Fitting a small binder to an aromatic site on a CULT domain

A tryptophan sits on a loop of our target, a CULT domain-containing protein from Desulfobulbaceae, with more tryptophans and phenylalanines around it. Facing this aromatic surface is a 68-residue minibinder with three helices. All the structures here, and all effects on binding, are computed predictions, with no laboratory measurement behind them.

The target sequence: MRGEPAGRRDETVLSDDREEEREGENPGIFCRTCAHRISSDNDRIAVNGSHTHTFFNPAGLVFELGCFRRAPGCLVSSEASNQFTWFAGYSWRPAFCARCAGHLGWRFEKVDHAFFSLILANLKNG

The starting binder: HMSPEELMKKNKEKLEKVIKEFEDQLEDEEDYKMLMSLPLSDEDVTEEEIRKFVRSMLKFRRELKKRQ

Computed backbone of the complex, before any changes:
């Protein structure tokens, strides 16, 4: 008998079942410089249809960003900017490692929604 | 008419110019890396707008470092 995995299109249901109780199944995401815990795999989200986004900055560097629903290990600037946003309709605040003050990315915000876009090169997996 | 690529080059030059103006105010390499990572796009931007961002980001990072 083939029980259709009910969550083929709904990964949330399967993810909840698989990650609910195990620390090893929710690996931390850490600051590459100081190893402070910044976020977790469970906090990864897709924004505009993708978890990762590649943007080109004016210095000619290519950044791969990962999107996270929360980043408890970050502190964000009290001032927001809505200039030049990579995510239309959002303002942004720089986000820094709460332990070493290294710049890790940005929190993007609008009225009813916010997420962190973090520079993957400045992070490491556990 | 500038292409998106030409606007990005122009914005790069403006950013580098502004960062050089603040050179004596940078306290460490992380300040520089942070400023070079601004989420600029292919939109036209003025040097004064960039100066506003640079001042704000440096000010906040200094406050954050004081808490340590």
């Amino acid at each position: 008998m083939r029980g259709e995995p009910a969550g083929r299109r709904d990964e949330t249901v399967l993810s909840d079942d698989r990650e609910e109780e195990r620390e090893g199944e929710n690996p931390g995401i850490f600051c590459r410089t100081c190893a402070h815990r910044i976020s977790s795999d469970n906090d990864r989200i897709a924004v505009n249809g993708s978890h990762t986004h590649t943007f080109f900055n004016p210095a000619g560097l290519v950044f791969e960003l990962g999107c996270f629903r929360r980043a408890p290990g970050c502190l964000v600037s009290s001032e927001a900017s809505n200039q030049f946003t990579w995510f239309a309709g959002y303002s942004w605040r720089p986000a820094f490692c709460a332990r070493c003050a290294g710049h890790l990315g940005w929190r993007f915000e609008k009225v009813d929604h916010a997420f962190f876009s973090l520079i993957l090169a400045n992070l490491k997996n556990g | 008419h500038m292409s998106p690529e030409e606007l990005m080059k122009k914005n790069k030059e403006k950013l580098e110019k502004v960062i050089k103006e603040f050179e004596d105010q940078l306290e460490d390499e992380e300040d520089y890396k942070m400023l070079m990572s601004l989420p600029l796009s292919d939109e036209d931007v003025t040097e004064e707008e960039i100066r506003k961002f640079v001042r704000s980001m440096l000010k906040f990072r200094r406050e954050l470092k004081k808490r340590q």

At the outset, the loop between the binder's second and third helices sets Pro39 against the target's Trp86, Trp92 and Trp106. The third helix runs past the target's Phe96, and the first lies by its Pro58 and Ala59. A script chooses the mutations, always in the binder, and each variant is built on and compared with the best design so far, the incumbent.

What happens with Val45 to Gln and Leu64 to Lys? The variant comes out behind in the prediction, with no reliable placement on the target. Loop residue Val45 had touched the target's Phe84, while Leu64, in the third helix, lay against its Leu75, Phe96 and Ala101. Polar replacements plausibly suit these greasy surfaces poorly, though either could be responsible.

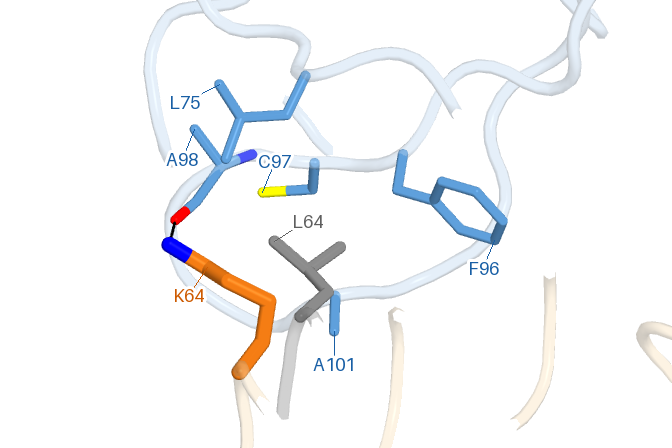
Leu64 to Lys near the target's Leu75, Phe96 and Ala101, with the old side chain gray, the new one orange and target residues blue. Here and below, any dashes link polar atoms that lie close in one sampled model; the text goes by what most predictions agree on, which may be fewer bonds.

How about Met34 to Leu with Leu40 to Arg? Predicted binding is about level, so the incumbent stays. In the second helix, leucine takes over methionine's contacts with the target's Phe96 and His103. In the loop, Arg40 still meets the target's Pro58 and Phe84 and keeps the backbone hydrogen bond to Trp86. Arginine's long hydrocarbon stem may stand in for leucine.

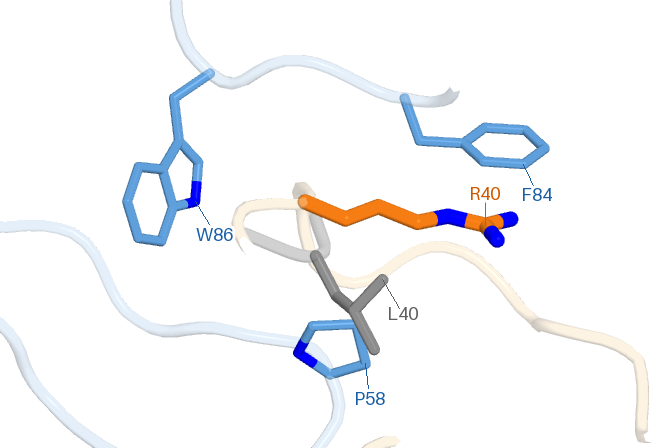
Leu40 to Arg beside the target's Pro58, Phe84 and Trp86.

Do Glu49 to Asp and Ile50 to Val make a difference? Essentially none is predicted, and neither is kept. Both shorten side chains in the third helix. Asp49 stays against the target's Phe84 and adds a hydrogen bond to Gln83, while Val50 grazes Phe84 where isoleucine had no lasting contact. An extra hydrogen bond need not bring a gain, since water competes for the same groups.

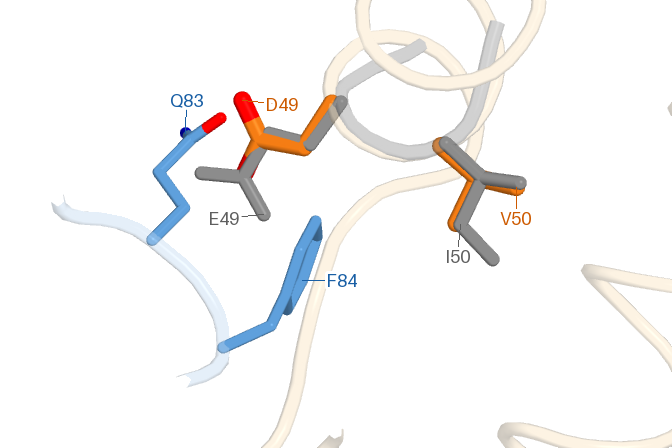
Glu49 to Asp and Ile50 to Val, with the target's Gln83 and Phe84.

What of Glu30 to Ala and Gln68 to Met? This pair comes out ahead in the prediction and becomes the incumbent. Glu30, in the second helix, only brushed the target's Gly102 and His103, and alanine makes no steady contact. At the binder's tip, Gln68's hydrogen bond to the backbone of the target's Arg99 gives way to methionine lying along Arg99, Cys100 and Ala101. Covering that loop with a flexible nonpolar chain may help, but the mutations are not tested apart.

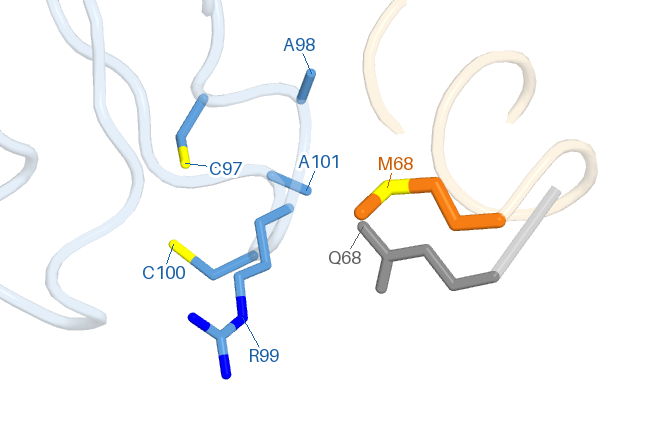
Gln68 to Met beside the target's loop from Ala98 to Ala101.

How does the first helix take Asn11 to Asp and Lys12 to Arg? Together they are expected to hurt, and they are dropped. Asp11 touches the target's Pro58 as asparagine did, and Arg12 extends lysine's contact with Ala59 to include Pro58. Elsewhere, the binder's Leu38 leaves the target's Phe84. An acid beside a nonpolar proline may be costly, but the contacts give no clear explanation.

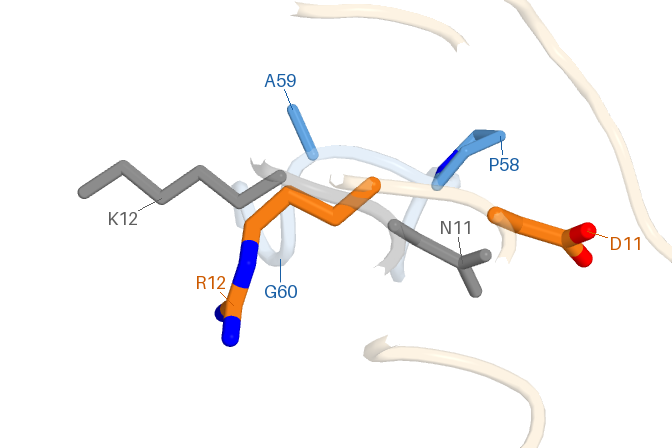
Asn11 to Asp and Lys12 to Arg near the target's Pro58, Ala59 and Gly60.

And Lys12 to Asp with Phe60 to Leu? The prediction puts this variant far behind and cannot settle on a bound arrangement. Lys12 had reached the target's Ala59, and Phe60, in the third helix, had covered its Val76, Ser77 and Phe96. Aspartate shortens the reach and reverses the charge, while leucine gives up a broad aromatic face. Either loss could matter.

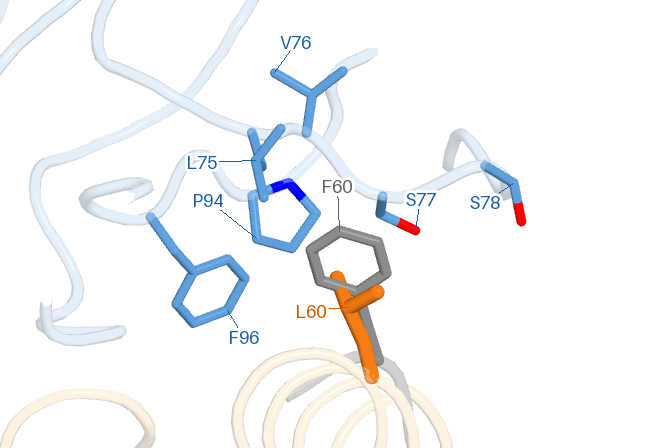
Phe60 to Leu among the target's Val76, Ser77 and Phe96.

What does Glu63 to Lys do alone? It is expected to hurt, so glutamate remains. This third-helix residue only skims the target's Ser78, and lysine finds no lasting partner. The binder's Leu38 and Lys65 also lose touch with the target's Phe84 and Ala101, respectively. With so little direct contact, the charge reversal may act indirectly.

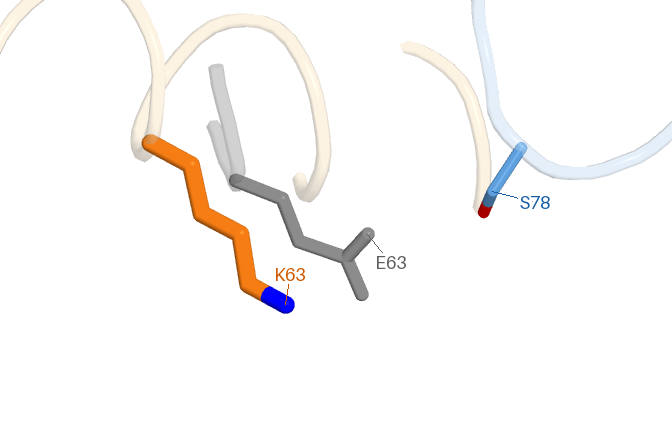
Glu63 to Lys near the target's Ser78.

Next, what about Met36 to Gln and Leu64 to Glu? The pair falls far behind in the prediction, without a dependable docked structure. Met36, ending the second helix, had rested on the target's Leu61 and hydrogen-bonded through its backbone to Asn57. Leu64 had occupied the target's Leu75, Phe96 and Ala101 patch. Both charges have now fared badly there, which suggests a nonpolar preference, though each came with another mutation.

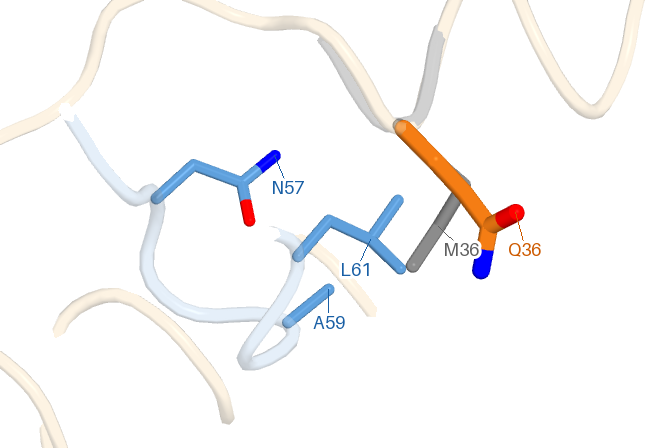
Met36 to Gln beside the target's Asn57, Ala59 and Leu61.

What comes of Glu49 to Phe? The prediction is roughly a tie, and the incumbent stands. Glutamate had touched the target's Phe84 and made a backbone hydrogen bond with Gln83. The ring instead leans on Gln83 and Trp92, while the binder's Leu38 and Val45 lose Phe84. New packing seems to replace old packing without adding to it.

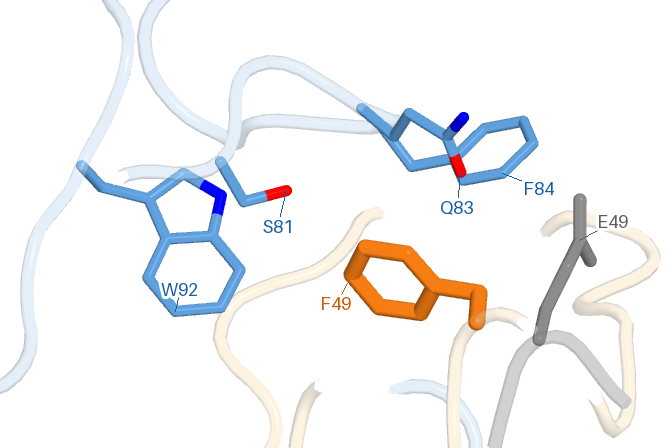
Glu49 to Phe among the target's Gln83, Phe84 and Trp92.

How does Met36 to Lys fare? It comes out behind in the prediction and is set aside. The backbone hydrogen bond to the target's Asn57 survives, but methionine's contact with Leu61 goes, as does the contact between the binder's Leu38 and the target's Phe84. In this design, lysine appears to surrender nonpolar packing and find nothing in return.

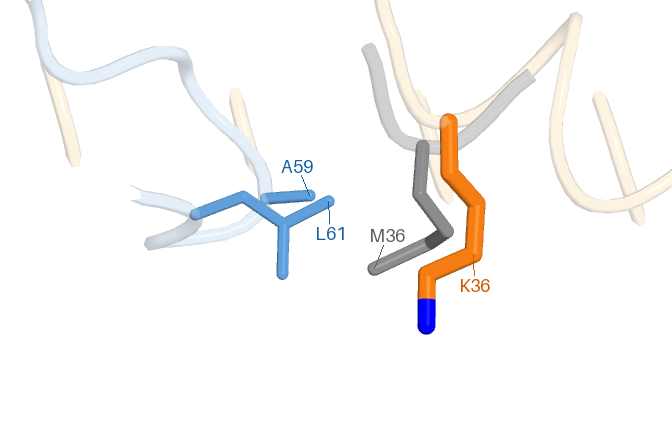
Met36 to Lys near the target's Ala59 and Leu61.

What follows from Leu38 to Asp and Leu40 to Tyr? They are expected to hurt badly, and no trustworthy complex emerges. Both loop leucines had nestled against the target's Pro58 and Phe84, with backbone hydrogen bonds from Leu38 to Asn57 and from Leu40 to Trp86. A charge and a bulky ring may both be awkward in that shared nonpolar space.

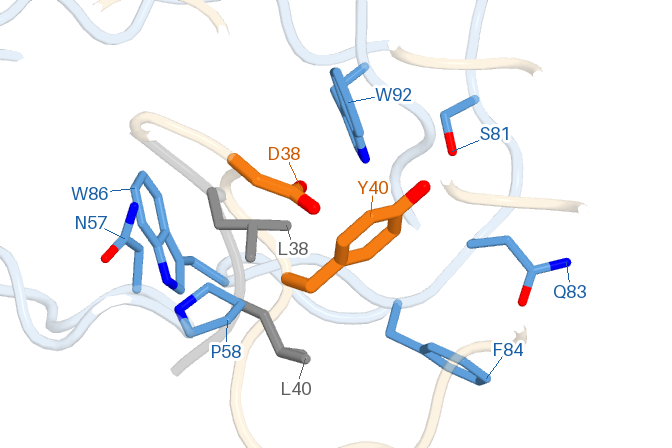
Leu38 to Asp and Leu40 to Tyr, with the target's Asn57, Pro58, Phe84 and Trp86.

Where do Lys12 to Arg and Phe53 to Ser lead? They come out ahead in the prediction, and both join the incumbent. Arg12 again spans the target's Pro58 and Ala59. In the third helix, Phe53 had pressed on the target's Trp92, which serine only just reaches. Meanwhile the binder's Pro39 gains the target's Phe84, and its Ser56 hydrogen-bonds to Glu79. Removing the ring may let the binder settle differently. Arg12 also appeared in a losing pair, so neither mutation can claim the gain alone.

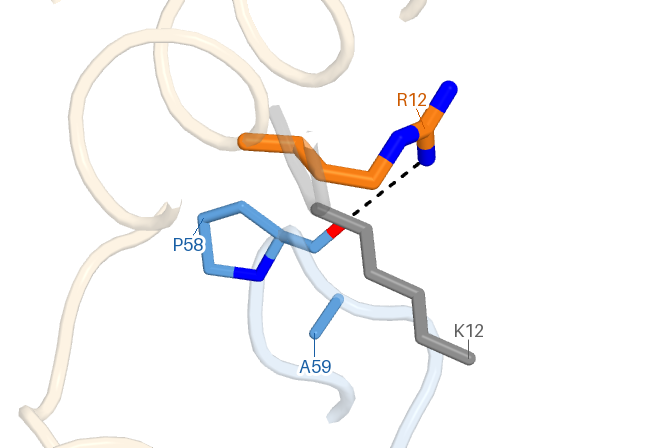
Lys12 to Arg beside the target's Pro58 and Ala59.

What if a proline moves along the loop, with Pro39 to Val and Ser41 to Pro? The move is expected to hurt and is not adopted. Valine keeps the target's Trp86 and Trp106 but loses Phe84 and Trp92. Pro41 meets Phe84, where serine had only light contact with Pro58, Thr85 and Trp86. Proline's compact ring stacks well on aromatic faces, and valine probably fills position 39 less completely.

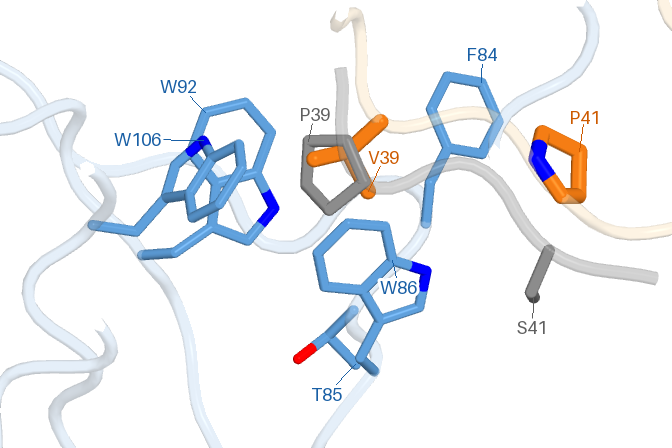
Pro39 to Val and Ser41 to Pro, with the target's Phe84, Trp86, Trp92 and Trp106.

How does Met36 to Lys do on the current incumbent? This time it comes out far ahead in the prediction and is kept. Lysine holds the backbone hydrogen bond to the target's Asn57 and trades Leu61 for Ala59. The binder's loop gains backbone hydrogen bonds from Leu38 to the target's Asn57 and from Pro39 to Trp86, and its Glu43 reaches Phe84, although Ser37 loses His103 and Trp106. Only Arg12 and Ser53 distinguish this background from the earlier one, so lysine's value appears to depend on one or both, perhaps through how the loop is seated.

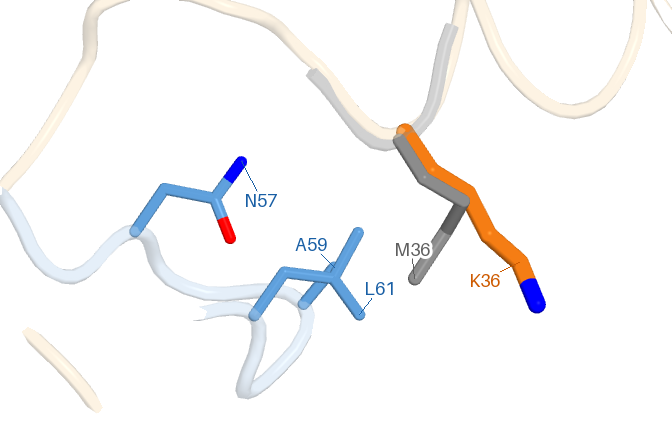
Met36 to Lys beside the target's Asn57, Ala59 and Leu61.

What about replacing acids, with Glu43 to Phe and Glu49 to Asn? A large loss is predicted, and both glutamates stay. Loop residue Glu43 had rested on the target's Phe84 and hydrogen-bonded to the backbone of Thr85, whereas phenylalanine makes no stable contact. Asn49 keeps the target's Gln83 and adds a hydrogen bond to it, but the binder's Pro39 loses Phe84 and its backbone bond with Trp86. Position 49 tolerated earlier changes, so suspicion leans toward position 43.

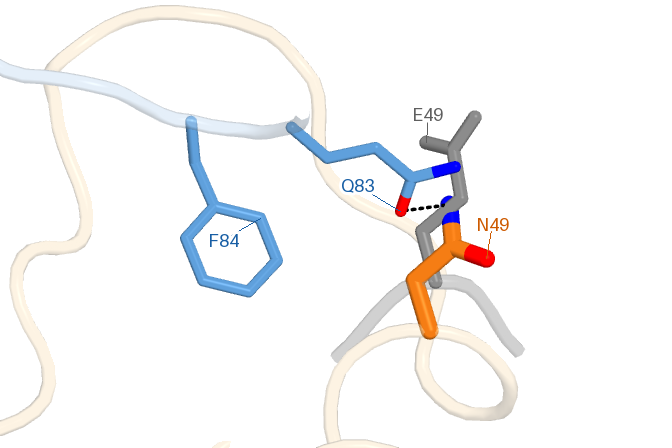
Glu49 to Asn near the target's Gln83 and Phe84.

How do Ser37 to Asn and Pro39 to Gln play out? They land far behind in the prediction, which offers no convincing placement. In the loop, Ser37 had touched the target's Phe63, and Pro39 had sat among its Phe84, Trp86, Trp92 and Trp106. A flexible polar glutamine is probably a poor substitute for that rigid ring, though asparagine may contribute too.

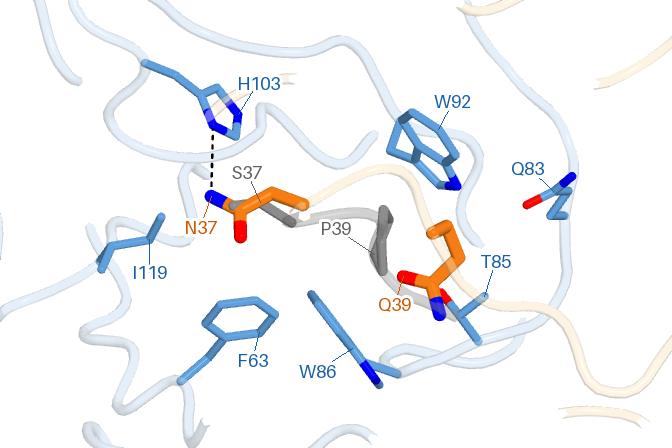
Ser37 to Asn and Pro39 to Gln, with the target's Phe63, Trp86, Trp92 and His103.

And the loop mutations Ser37 to Tyr and Ser41 to Val? These are expected to hurt considerably and are discarded. Tyrosine extends beyond the target's Phe63 to Trp106 and Ile119, and valine meets Phe84 where serine grazed Phe56, Pro58 and Trp86. Yet the binder's Met8 loses the target's Asn57 and Pro58, and its Lys36 loses Ala59. The added bulk may gain local contact by displacing other parts of the binder.

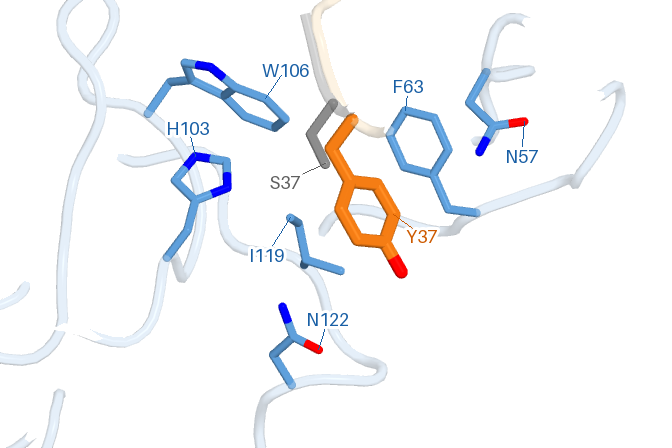
Ser37 to Tyr among the target's Phe63, Trp106 and Ile119.

What is the effect of Glu43 to Tyr with Phe60 to Leu? The variant trails by a wide margin in the prediction, leaving the incumbent in place. Tyr43 retains the target's Phe84 but lacks glutamate's hydrogen bond to Thr85. Leu60 still reaches the target's Val76, Ser77 and Phe96, though with a smaller side chain. The binder's Leu38 and Pro39 both leave the target's Phe84. Each position has featured in another heavy loss, so either could be the cause.

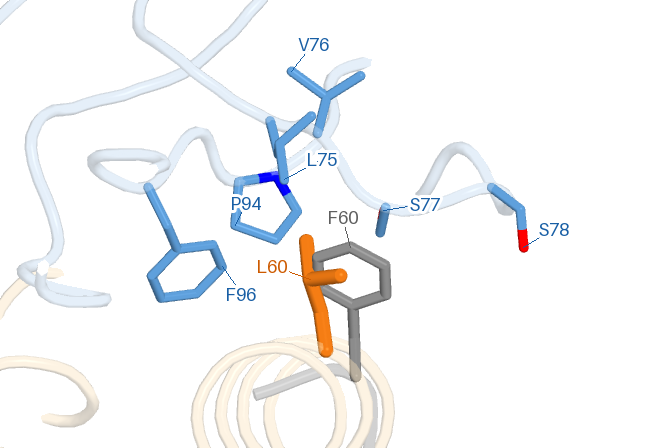
Phe60 to Leu beside the target's Val76, Ser77 and Phe96.

What do Leu40 to Phe and Ile50 to Glu bring? They come out far behind in the prediction and are not retained. Phe40 keeps the target's Pro58 and Phe84 and adds Trp92, but loses the backbone hydrogen bond to Trp86. Glu50 gives up isoleucine's faint contact with Phe84, and the binder's Met8 and Arg12 come away from the target's Pro58. A rigid ring may distort the loop where flexible arginine did not, or the new acid may unsettle the binder's own packing.

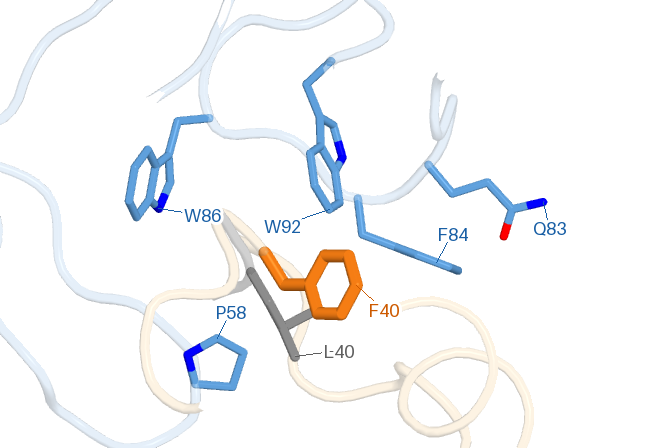
Leu40 to Phe among the target's Pro58, Phe84, Trp86 and Trp92.

The best design overall carries Lys12 to Arg, Glu30 to Ala, Met36 to Lys, Phe53 to Ser and Gln68 to Met. It comes out far ahead of the start in the prediction, with a confidently modelled interface.

Its sequence: HMSPEELMKKNREKLEKVIKEFEDQLEDEADYKMLKSLPLSDEDVTEEEIRKSVRSMLKFRRELKKRM

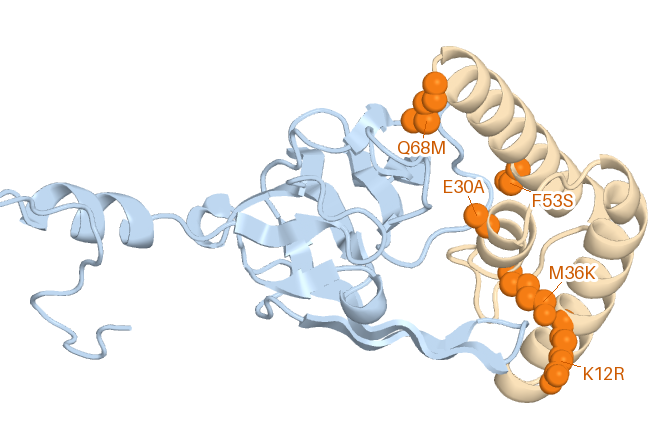
The final complex, with the target pale blue, the binder pale orange and the side chains that differ from the start as orange spheres.

So what does this target want? The predictions favor a binder loop that fits its aromatic cluster closely, with Pro39 among the tryptophans and Leu38 and Leu40 against the target's Phe84, although arginine at 40 was tolerated. Backbone hydrogen bonds link binder positions 36 and 38 to the target's Asn57, and positions 39 and 40 to its Trp86. Small serines at 37 and 41 are favored, as is Glu43 bonding to the target's Thr85.

Along the binder's third helix, they favor aromatic Phe60 and nonpolar Leu64 over the target's Phe96, with Glu63 retained and Met68 along the target's Arg99 to Ala101. Binder position 49 looks permissive. Lys36 is favored in the design carrying Arg12 and the small Ser53, and disfavored without that pair.

Most of the warnings come from paired mutations, so they are tentative. The predictions argue against charges at binder positions 38 and 64, acids at 11 and 12, losing the rings at 39 and 60, and adding aromatic bulk at 37, 40 or 43. On this ring-rich surface, they favor a compact, well-seated loop over more rings on the binder.